The target was the type II CRISPR-associated endonuclease Cas1 from Lactobacillales, possibly a single domain of it.

Target sequence: LQLDNQISWAEEVKCDVWTTIIAQKILNQSCYLGECSYFEKSQSIMDLYHDLEPFDPSNREGHSARIYFNTLFGNDFSREQDNDINAGLDYGYTLLLSMFAREVVVSGCMTQFGLKHANQFNQFNFASDIMEPFRPIVDRIVYENRNNSFIKIKRELFSMFSDTYLYNNKEMYLTNIVSDYTKKVIKALNNDGKGVPEFRV

Starting binder sequence: MSLKEMVEKLLLQALDIMPEFFKKNADTEDEVKVEVYVEVDDDDDDGSDKVIVKLKLRSGDGDGDDDNEIEVKIEIERN

A model of the two together, with the target as the first chain:
Amino acid sequence: LQLDNQISWAEEVKCDVWTTIIAQKILNQSCYLGECSYFEKSQSIMDLYHDLEPFDPSNREGHSARIYFNTLFGNDFSREQDNDINAGLDYGYTLLLSMFAREVVVSGCMTQFGLKHANQFNQFNFASDIMEPFRPIVDRIVYENRNNSFIKIKRELFSMFSDTYLYNNKEMYLTNIVSDYTKKVIKALNNDGKGVPEFRV
Amino acid sequence: MSLKEMVEKLLLQALDIMPEFFKKNADTEDEVKVEVYVEVDDDDDDGSDKVIVKLKLRSGDGDGDDDNEIEVKIEIERN
């Protein structure tokens, strides 16, 4: 069963897969800033991407996220603040997480096991790890609607279910991308870390 | 059906409710918080197994004053 395989994955294989997934997140953050014409900040994140080490001991992920969110939402912005932007981000990430959690359960993997950032009270640790490269989809919608009401932001986030995104050189609905990506991550974990899929924004 | 398969089926049912809850919430000022909880009560003195899947969806402003909380409880008892 997939649960037995999930428990038995070698720490080195989990490290390789997790680091590959986090590298995709950082790269996608850099790419989105470049799309928004924040070229210097985009390059700063790209430099962090190139310095990424296995399991990220220097926390390049955290540094990249700080530059990224401060660039998009202002120098005083933080993810801990109680405001409509953070509420919108959390709303969108929860929608995205539900897609990944469903695919993890379908594959027979328990959602409470993660690749690196295991939190003993986080029921969706594994799904949360896998979804990282996809977070910028949510970020874009919230950013593009940052001056709109929270209700408007929530309504726009549902476009994730109806829009298509580029994956493997094809336009696909997000739910189908999530299904294929999740299956291939699990397959890579069962194959010594080889064949981790790629998602680019 | 094995315990693992039962938990997976119940969790999928709970996850299937989420899109409709979010759609209803989208027309409000409220945030959504999601907790998914699976409880397994193994065979004990009475010789029955019980699996409970709880999906707790809370809608509110995040300060703990939540009037729009939905708890969905799915209970399966095997004898």

Structures and outcomes alike were computed, not measured: each change in binding reflects how a structure prediction model rated that variant's interface.

## Round 1: K4Q, E8Q and F22L

The sequence containing K4Q, E8Q and F22L was predicted to bind the target more tightly than the starting binder, and it became the current lead. All three positions lie on the binder's first helix. The start had no reliable modelled pose, so its contacts could not be compared. In the new model, binder Gln4 lightly touched target Gln2 and Leu3. Gln8 lay against target Val105 and its side chain hydrogen-bonded to the backbone of Val105 and Val106. Leu22 sat against target Tyr91, Thr94 and Leu95. Leucine probably suited that largely apolar patch, but the three substitutions came together and their shares cannot be separated.

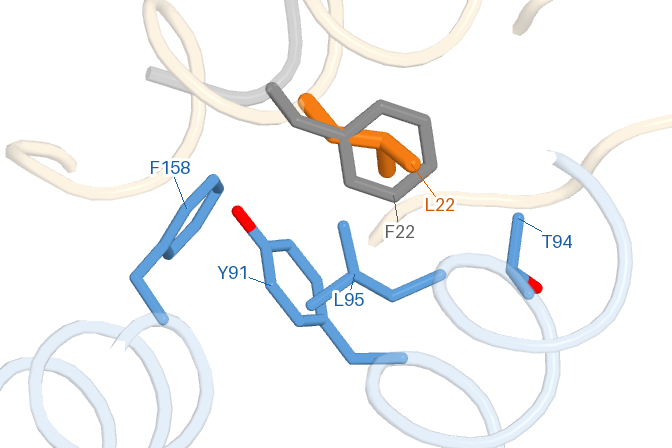
Close-up of F22L, with the old side chain in gray, the new one in orange and target residues Tyr91, Thr94, Leu95 and Phe158 in blue. Here and below, any dashes link polar atoms that lie close in one sampled model; the text follows the consensus of the predictions, so the two can differ.

## Round 2: L12A and E29F

Predicted binding of this binder to the target, given L12A and E29F, dropped, and the current lead was kept. In the lead, Leu12 on the first helix packed against target Arg102, Val105 and Val106, while Glu29, in the loop after that helix, rested on target Ile151. The variant gave no pose firm enough to show replacement contacts. Alanine offers much less apolar surface than leucine, which may have weakened the helix's hold on the valines, though E29F could have contributed as well.

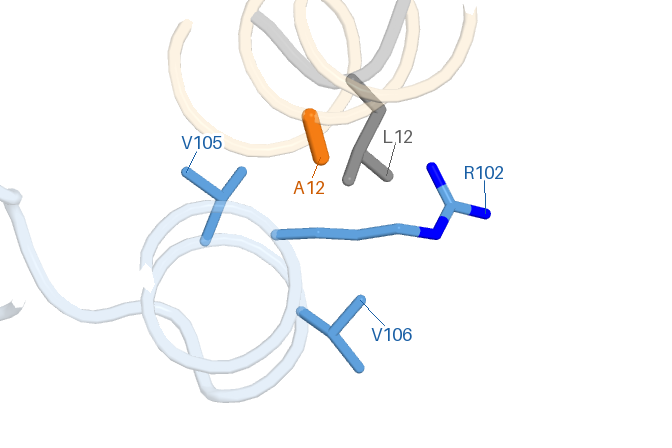
Close-up of L12A, laid onto the earlier design's pose, near target residues Arg102, Val105 and Val106.

## Round 3: Q4K, N25A and E29D

Introducing Q4K, N25A and E29D into the binder lowered its predicted affinity for the target by a large margin, so the current lead stood. Gln4 had made only slight contact with target Gln2 and Leu3. Asn25, near the end of the first helix, had hydrogen-bonded to target Lys154 through both its backbone and its side chain, and Glu29 had packed on target Ile151. None of these contacts could be read reliably in the variant. Alanine cannot make the side-chain hydrogen bond that asparagine made, a likely part of the loss, but the round did not isolate it.

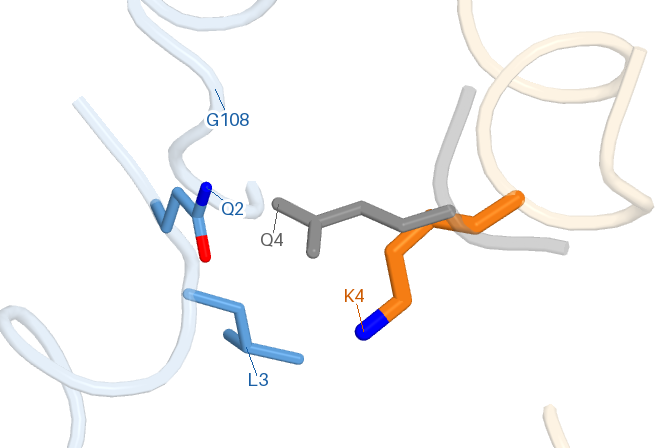
Close-up of Q4K, laid onto the earlier design's pose, near target residues Gln2, Leu3 and Gly108.

## Round 4: P19E

The binding outcome for P19E, with the current lead as the point of comparison, was a large predicted gain, and the substitution was carried forward. Pro19, on the first helix, had only grazed target Ser98. Glu19 formed a salt bridge with target Arg102. Nearby, binder Leu15 now packed on Ser98 and Arg102 and Val7 on Met110, while Leu12 gave up its contact with Val106. As the only substitution made, P19E accounts for the gain, and the pairing of opposite charges is the probable reason.

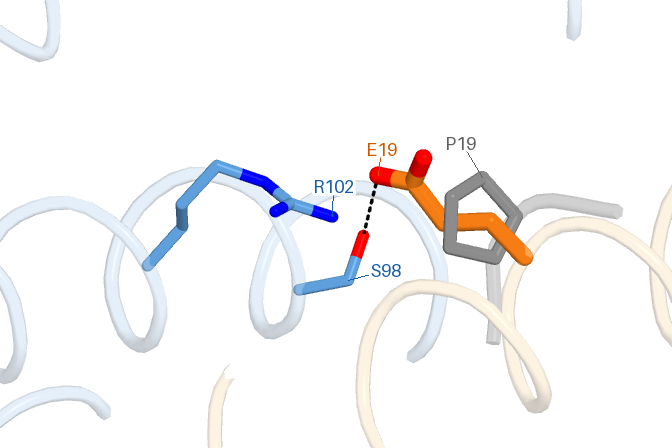
Close-up of P19E near target residues Ser98 and Arg102.

## Round 5: V36M and Y37G

The sequence containing V36M and Y37G was predicted to bind the target with essentially unchanged tightness, and it was not adopted. Both positions are on the binder's first strand. Met36 packed on target Phe124 just as Val36 had. Tyr37 had brushed target Gln123, and Gly37 made no steady contact. Exchanging one apolar side chain for another, and losing a marginal touch, would be expected to cost little.

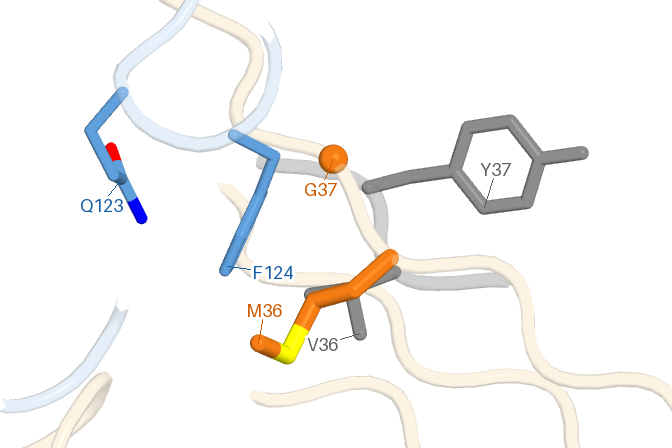
Close-up of V36M and Y37G near target residues Gln123 and Phe124.

## Round 6: L15G and D16Y

Predicted binding of this binder to the target, given L15G and D16Y, dropped sharply, and the current lead was retained. Leu15, on the first helix, had packed on target Ser98, Ala101 and Arg102. Gly15 kept only faint contact with Ser98 and Arg102. Its neighbor Asp16 had formed a salt bridge with Arg102, whereas Tyr16 merely lay against that arginine. The variant thus lost both apolar packing and a charge pair, and either loss, or both, could explain the result.

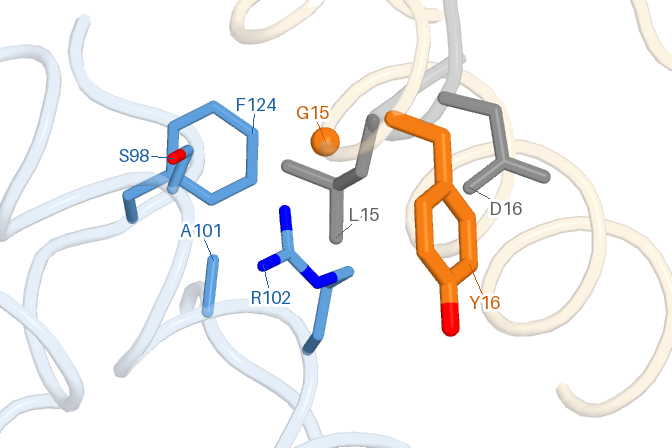
Close-up of L15G and D16Y near target residues Ser98, Ala101, Arg102 and Phe124.

## Round 7: E29Y and D30H

Introducing E29Y and D30H into the binder lowered its predicted affinity for the target by a wide margin, and neither was kept. Both residues belong to the loop following the first helix. Glu29 had packed on target Ile151, and the backbone of Asp30 had hydrogen-bonded to target Lys154. No dependable pose emerged for the variant. Two larger, aromatic side chains may have been hard to fit in this loop, but the contacts cannot confirm it.

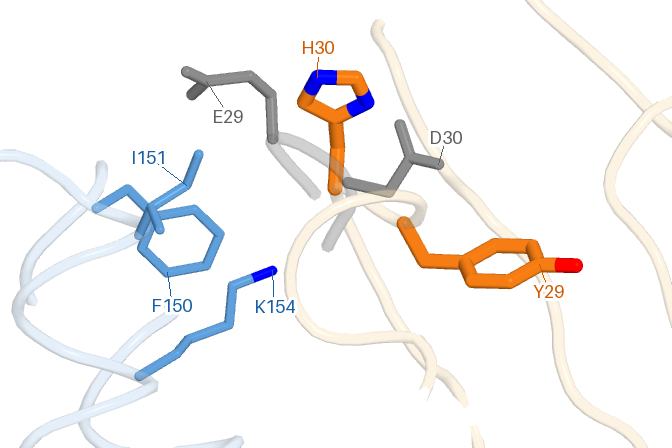
Close-up of E29Y and D30H, laid onto the earlier design's pose, near target residues Phe150, Ile151 and Lys154.

## Round 8: D16W and N25W

The binding outcome for D16W and N25W, with the current lead as the point of comparison, was a large predicted loss, and the lead did not change. Asp16 had been paired with target Arg102 in a salt bridge, and Asn25 had bonded to target Lys154 through backbone and side chain. The variant's own contacts could not be modelled with confidence. Tryptophan carries no charge with which to pair with Arg102, a plausible cause, although N25W changed a second contact site at the same time.

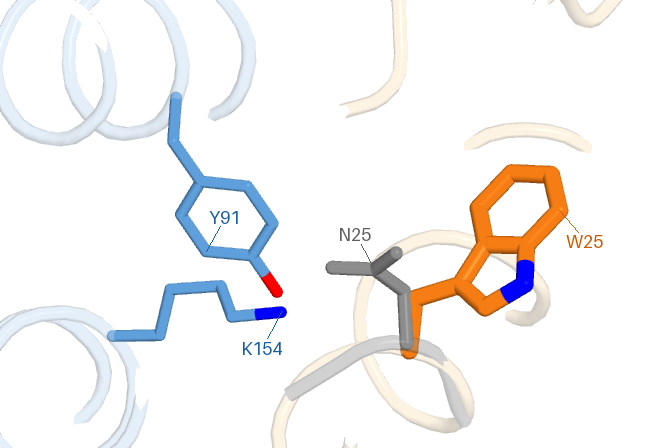
Close-up of N25W near target residues Tyr91 and Lys154.

## Round 9: L22E

The sequence containing L22E was predicted to bind the target far more loosely, and Leu22 stayed in the current lead. This helix residue had packed on target Tyr91, Thr94 and Leu95, with its backbone hydrogen-bonded to Tyr91. With glutamate there, no trustworthy pose remained. This was a lone substitution, so the loss belongs to it. A charged side chain was probably a poor match for a mostly apolar patch.

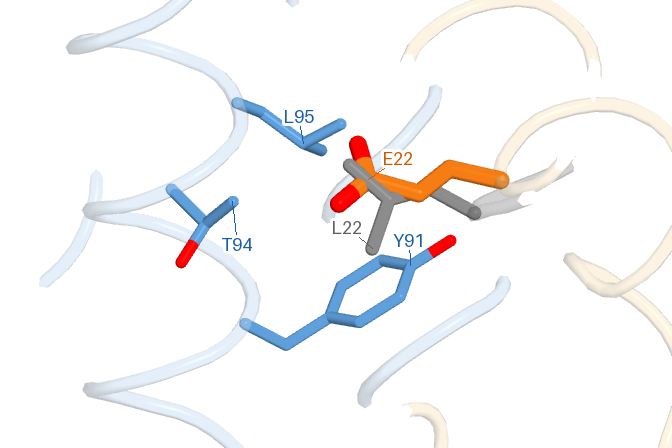
Close-up of L22E near target residues Tyr91, Thr94 and Leu95.

## Round 10: E29D and Y37G

Predicted binding of this binder to the target, given E29D and Y37G, stayed about level, and the current lead was left as it was. In the loop, Asp29 packed on target Ile151 as Glu29 had. On the first strand, Gly37 gave up Tyr37's slight touch on target Gln123. Aspartate keeps glutamate's negative charge with a shorter side chain, which fits the preserved contact.

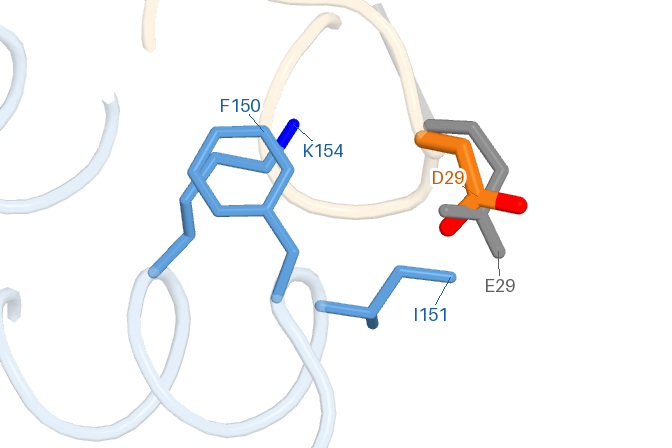
Close-up of E29D near target residues Phe150, Ile151 and Lys154.

## Round 11: E29D and G62I

Introducing E29D and G62I into the binder kept its predicted affinity for the target about the same, and the current lead was not replaced. Asp29 again held the contact with target Ile151. Position 62, in a distant loop of the binder, touched nothing steadily either as glycine or as isoleucine. The neighboring binder Asp63 did come close to target Asp82, an unfavorable meeting of like charges, but with no visible effect on the overall prediction.

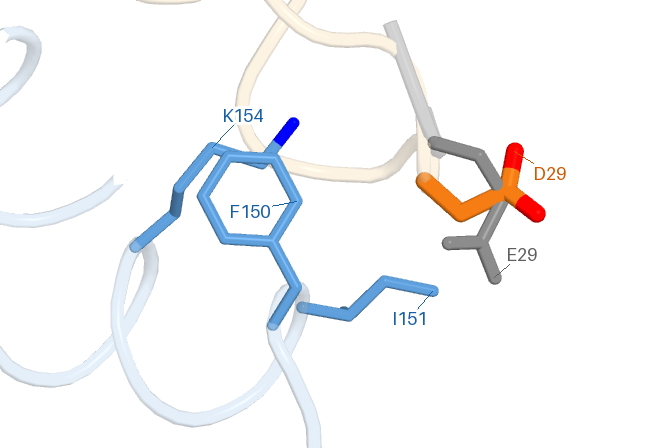
Close-up of E29D near target residues Phe150, Ile151 and Lys154.

## Round 12: L11E and A26F

The binding outcome for L11E and A26F, with the current lead as the point of comparison, was a large predicted loss, and both were dropped. On the first helix, Leu11 had packed on target Val105 and Ala26 on target Phe158. The variant had no reliable pose. Placing a charge against Val105 probably hurt, and the much bulkier phenylalanine may have crowded its site, but the two effects were not separated.

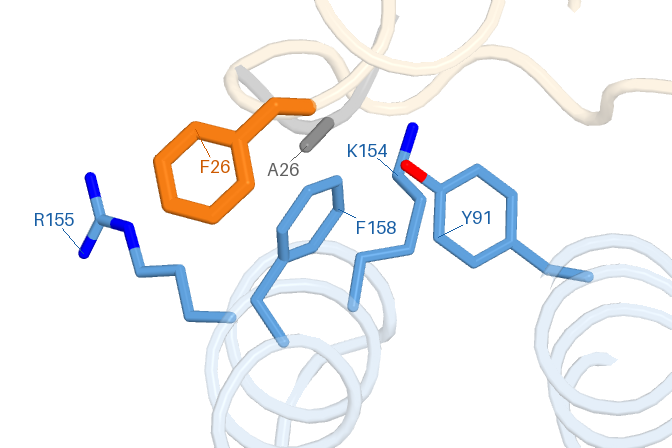
Close-up of A26F near target residues Tyr91, Lys154, Arg155 and Phe158.

## Round 13: Q8N and Y37Q

The sequence containing Q8N and Y37Q was predicted to bind the target more tightly, and it became the current lead. Asn8 still packed on target Val105 but lacked Gln8's side-chain hydrogen bond to the backbone there. Gln37 touched target Gln123 as lightly as Tyr37 had. Elsewhere, binder Leu11 gained contacts with target Thr111 and Phe124, and Val36 with Gln123, while Val7 lost Met110 and Gln4 lost a hydrogen bond to the backbone of Gly108. The direct contacts do not explain the gain, which may lie in these small shifts.

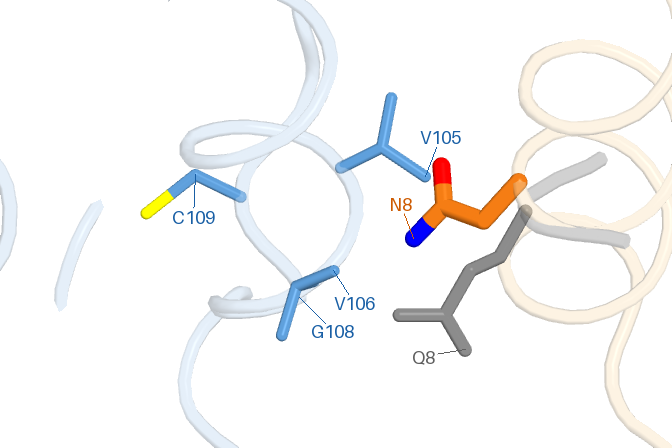
Close-up of Q8N near target residues Val105, Val106, Gly108 and Cys109.

## Round 14: L15V and M18H

Predicted binding of this binder to the target, given L15V and M18H, dropped by a large amount, and the current lead remained. Val15 held on to target Ala101, Arg102 and Phe124 but lost Ser98. His18, also on the first helix, still packed on target Thr94 and Ser98, as Met18 had. Valine's smaller side chain may have filled the site less well, yet contacts this similar do not account for so large a drop.

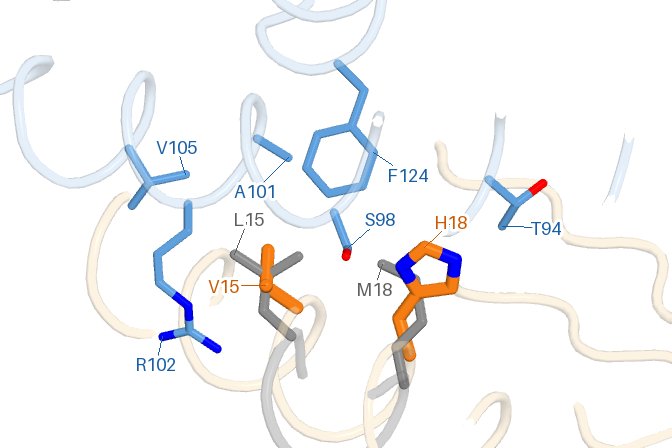
Close-up of L15V and M18H near target residues Thr94, Ser98, Ala101, Arg102, Val105 and Phe124.

## Round 15: L12A, L15K and T28L

Introducing L12A, L15K and T28L into the binder lowered its predicted affinity for the target greatly, and none was carried forward. Leu12 had packed on target Val105, and Leu15 on Ser98, Ala101, Arg102 and Phe124. Thr28, in the loop, had hydrogen-bonded to target Lys154 through its backbone. The variant's pose was too uncertain to read. Lysine at position 15 would bring a positive charge toward the like-charged Arg102, a likely contributor among three simultaneous substitutions.

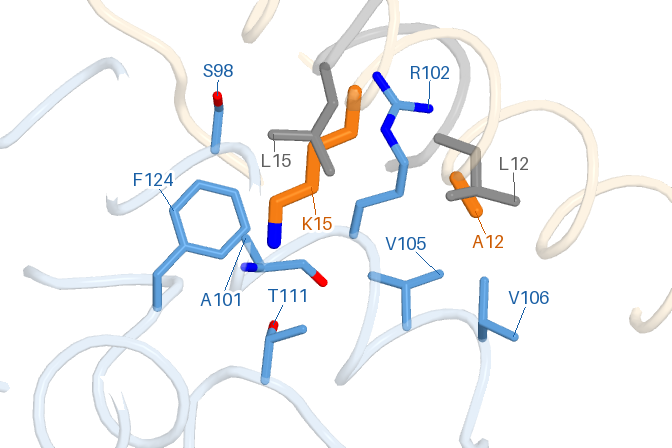
Close-up of L15K and L12A, laid onto the earlier design's pose, near target residues Ser98, Ala101, Arg102, Val105, Val106, Thr111 and Phe124.

## Round 16: A26D and E29K

The binding outcome for A26D and E29K, with the current lead as the point of comparison, was a large predicted loss, so the lead held. Asp26 still lay against target Phe158, and Lys29 against target Ile151. Around them, however, binder Asp27 lost its salt bridge with target Arg155 and Asn25 its side-chain hydrogen bond to Lys154. A charge set against the aromatic Phe158 was probably unwelcome, though E29K may have shared in the damage.

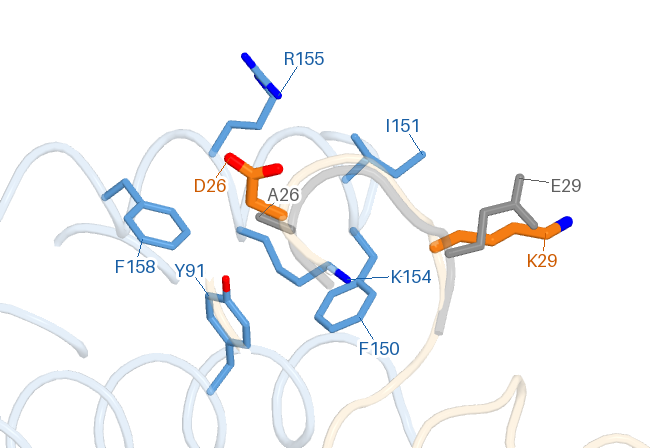
Close-up of A26D and E29K near target residues Tyr91, Phe150, Ile151, Lys154, Arg155 and Phe158.

## Round 17: D30E and E31I

The sequence containing D30E and E31I was predicted to bind the target about as tightly as before, and the current lead was kept. Glu30 preserved the loop's backbone hydrogen bond to target Lys154. Glu31 had packed on target Ala87 and Phe150 while sitting near the like-charged Asp82 and Asp84. Ile31 kept the packing and removed the charge clash. That relief might have been expected to help, but no clear benefit appeared.

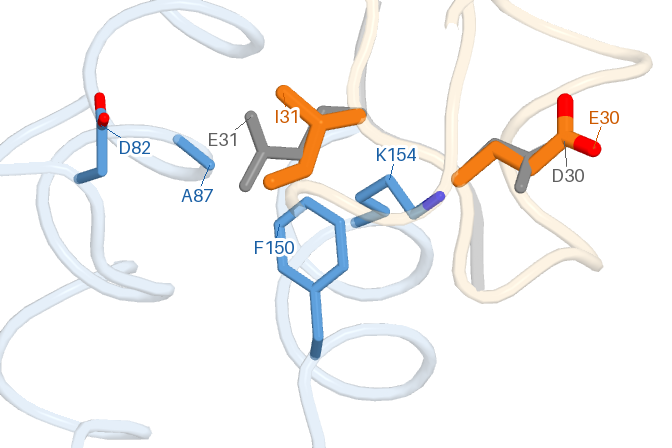
Close-up of E31I and D30E near target residues Asp82, Ala87, Phe150 and Lys154.

## Round 18: K23I and G62I

Predicted binding of this binder to the target, given K23I and G62I, rose, and both substitutions entered the current lead. On the first helix, Ile23 packed on target Phe158, as Lys23 had. Ile62 still made no steady contact. Binder Asp61 and Asp63 moved close to the like-charged target Asp82, and Asn25 lost its side-chain bond to Lys154. An apolar side chain probably suited Phe158 better than a charged one. G62I had made little difference alongside E29D in round 11, which points toward K23I without proving it.

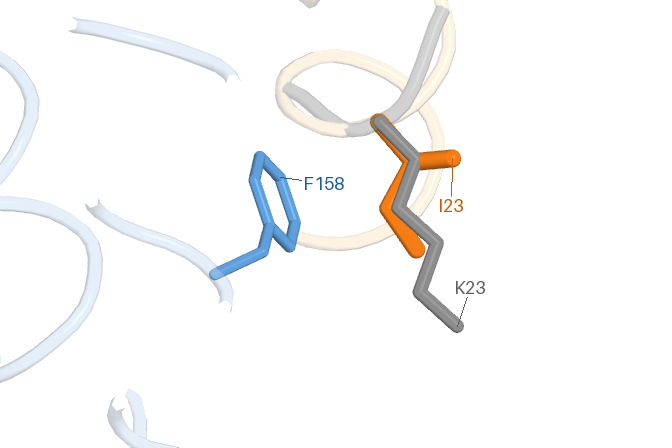
Close-up of K23I near target residue Phe158.

## The best design and what this target favored

The round 18 sequence was the best overall, with predicted binding far better than the start's. It carried K4Q, E8N, P19E, F22L, K23I, Y37Q and G62I.

Best binder sequence: MSLQEMVNKLLLQALDIMEEFLIKNADTEDEVKVEVQVEVDDDDDDGSDKVIVKLKLRSGDIDGDDDNEIEVKIEIERN

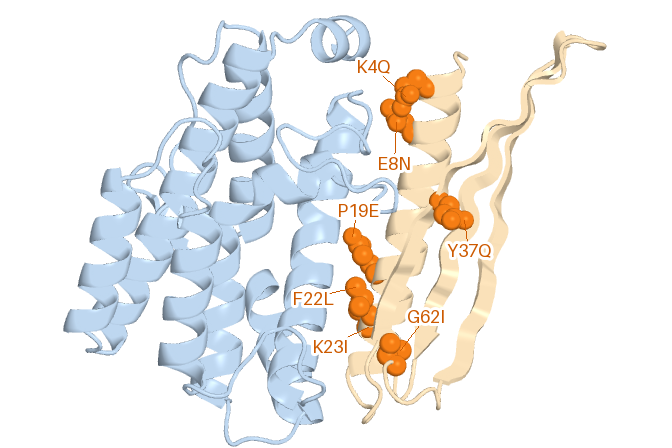
The whole complex, target in pale blue and binder in pale orange, with side chains that differ from the start shown as orange spheres.

The predictions favored a binder whose first helix carries most of the interface. Leucines at positions 11, 12 and 15 faced target Val105, with Leu15 also reaching Ala101, Arg102 and Phe124. Every polar, charged or smaller replacement tried there fell in a losing round, though always alongside other substitutions. Leucine at 22 suited the patch around Tyr91 and Leu95, and glutamate there was clearly disfavored on its own.

Target Arg102 called for acids. Glu19 is the best-supported lesson, having been tested alone. Asp16 appeared valuable too, since both aromatic replacements accompanied large losses, but neither was isolated.

Near target Phe158, the predictions favored a small residue at 26 and, more tentatively, an apolar one at 23. Asn25 and the loop from 27 to 30 met Lys154, Arg155 and Ile151. Acids were tolerated at 29 and 30, while aromatic residues or lysine at 29 occurred only in losing rounds. Positions 36, 37 and 62 were forgiving. Acids near target Asp82 looked like a weakness on paper, but removing one at position 31 brought no clear predicted gain.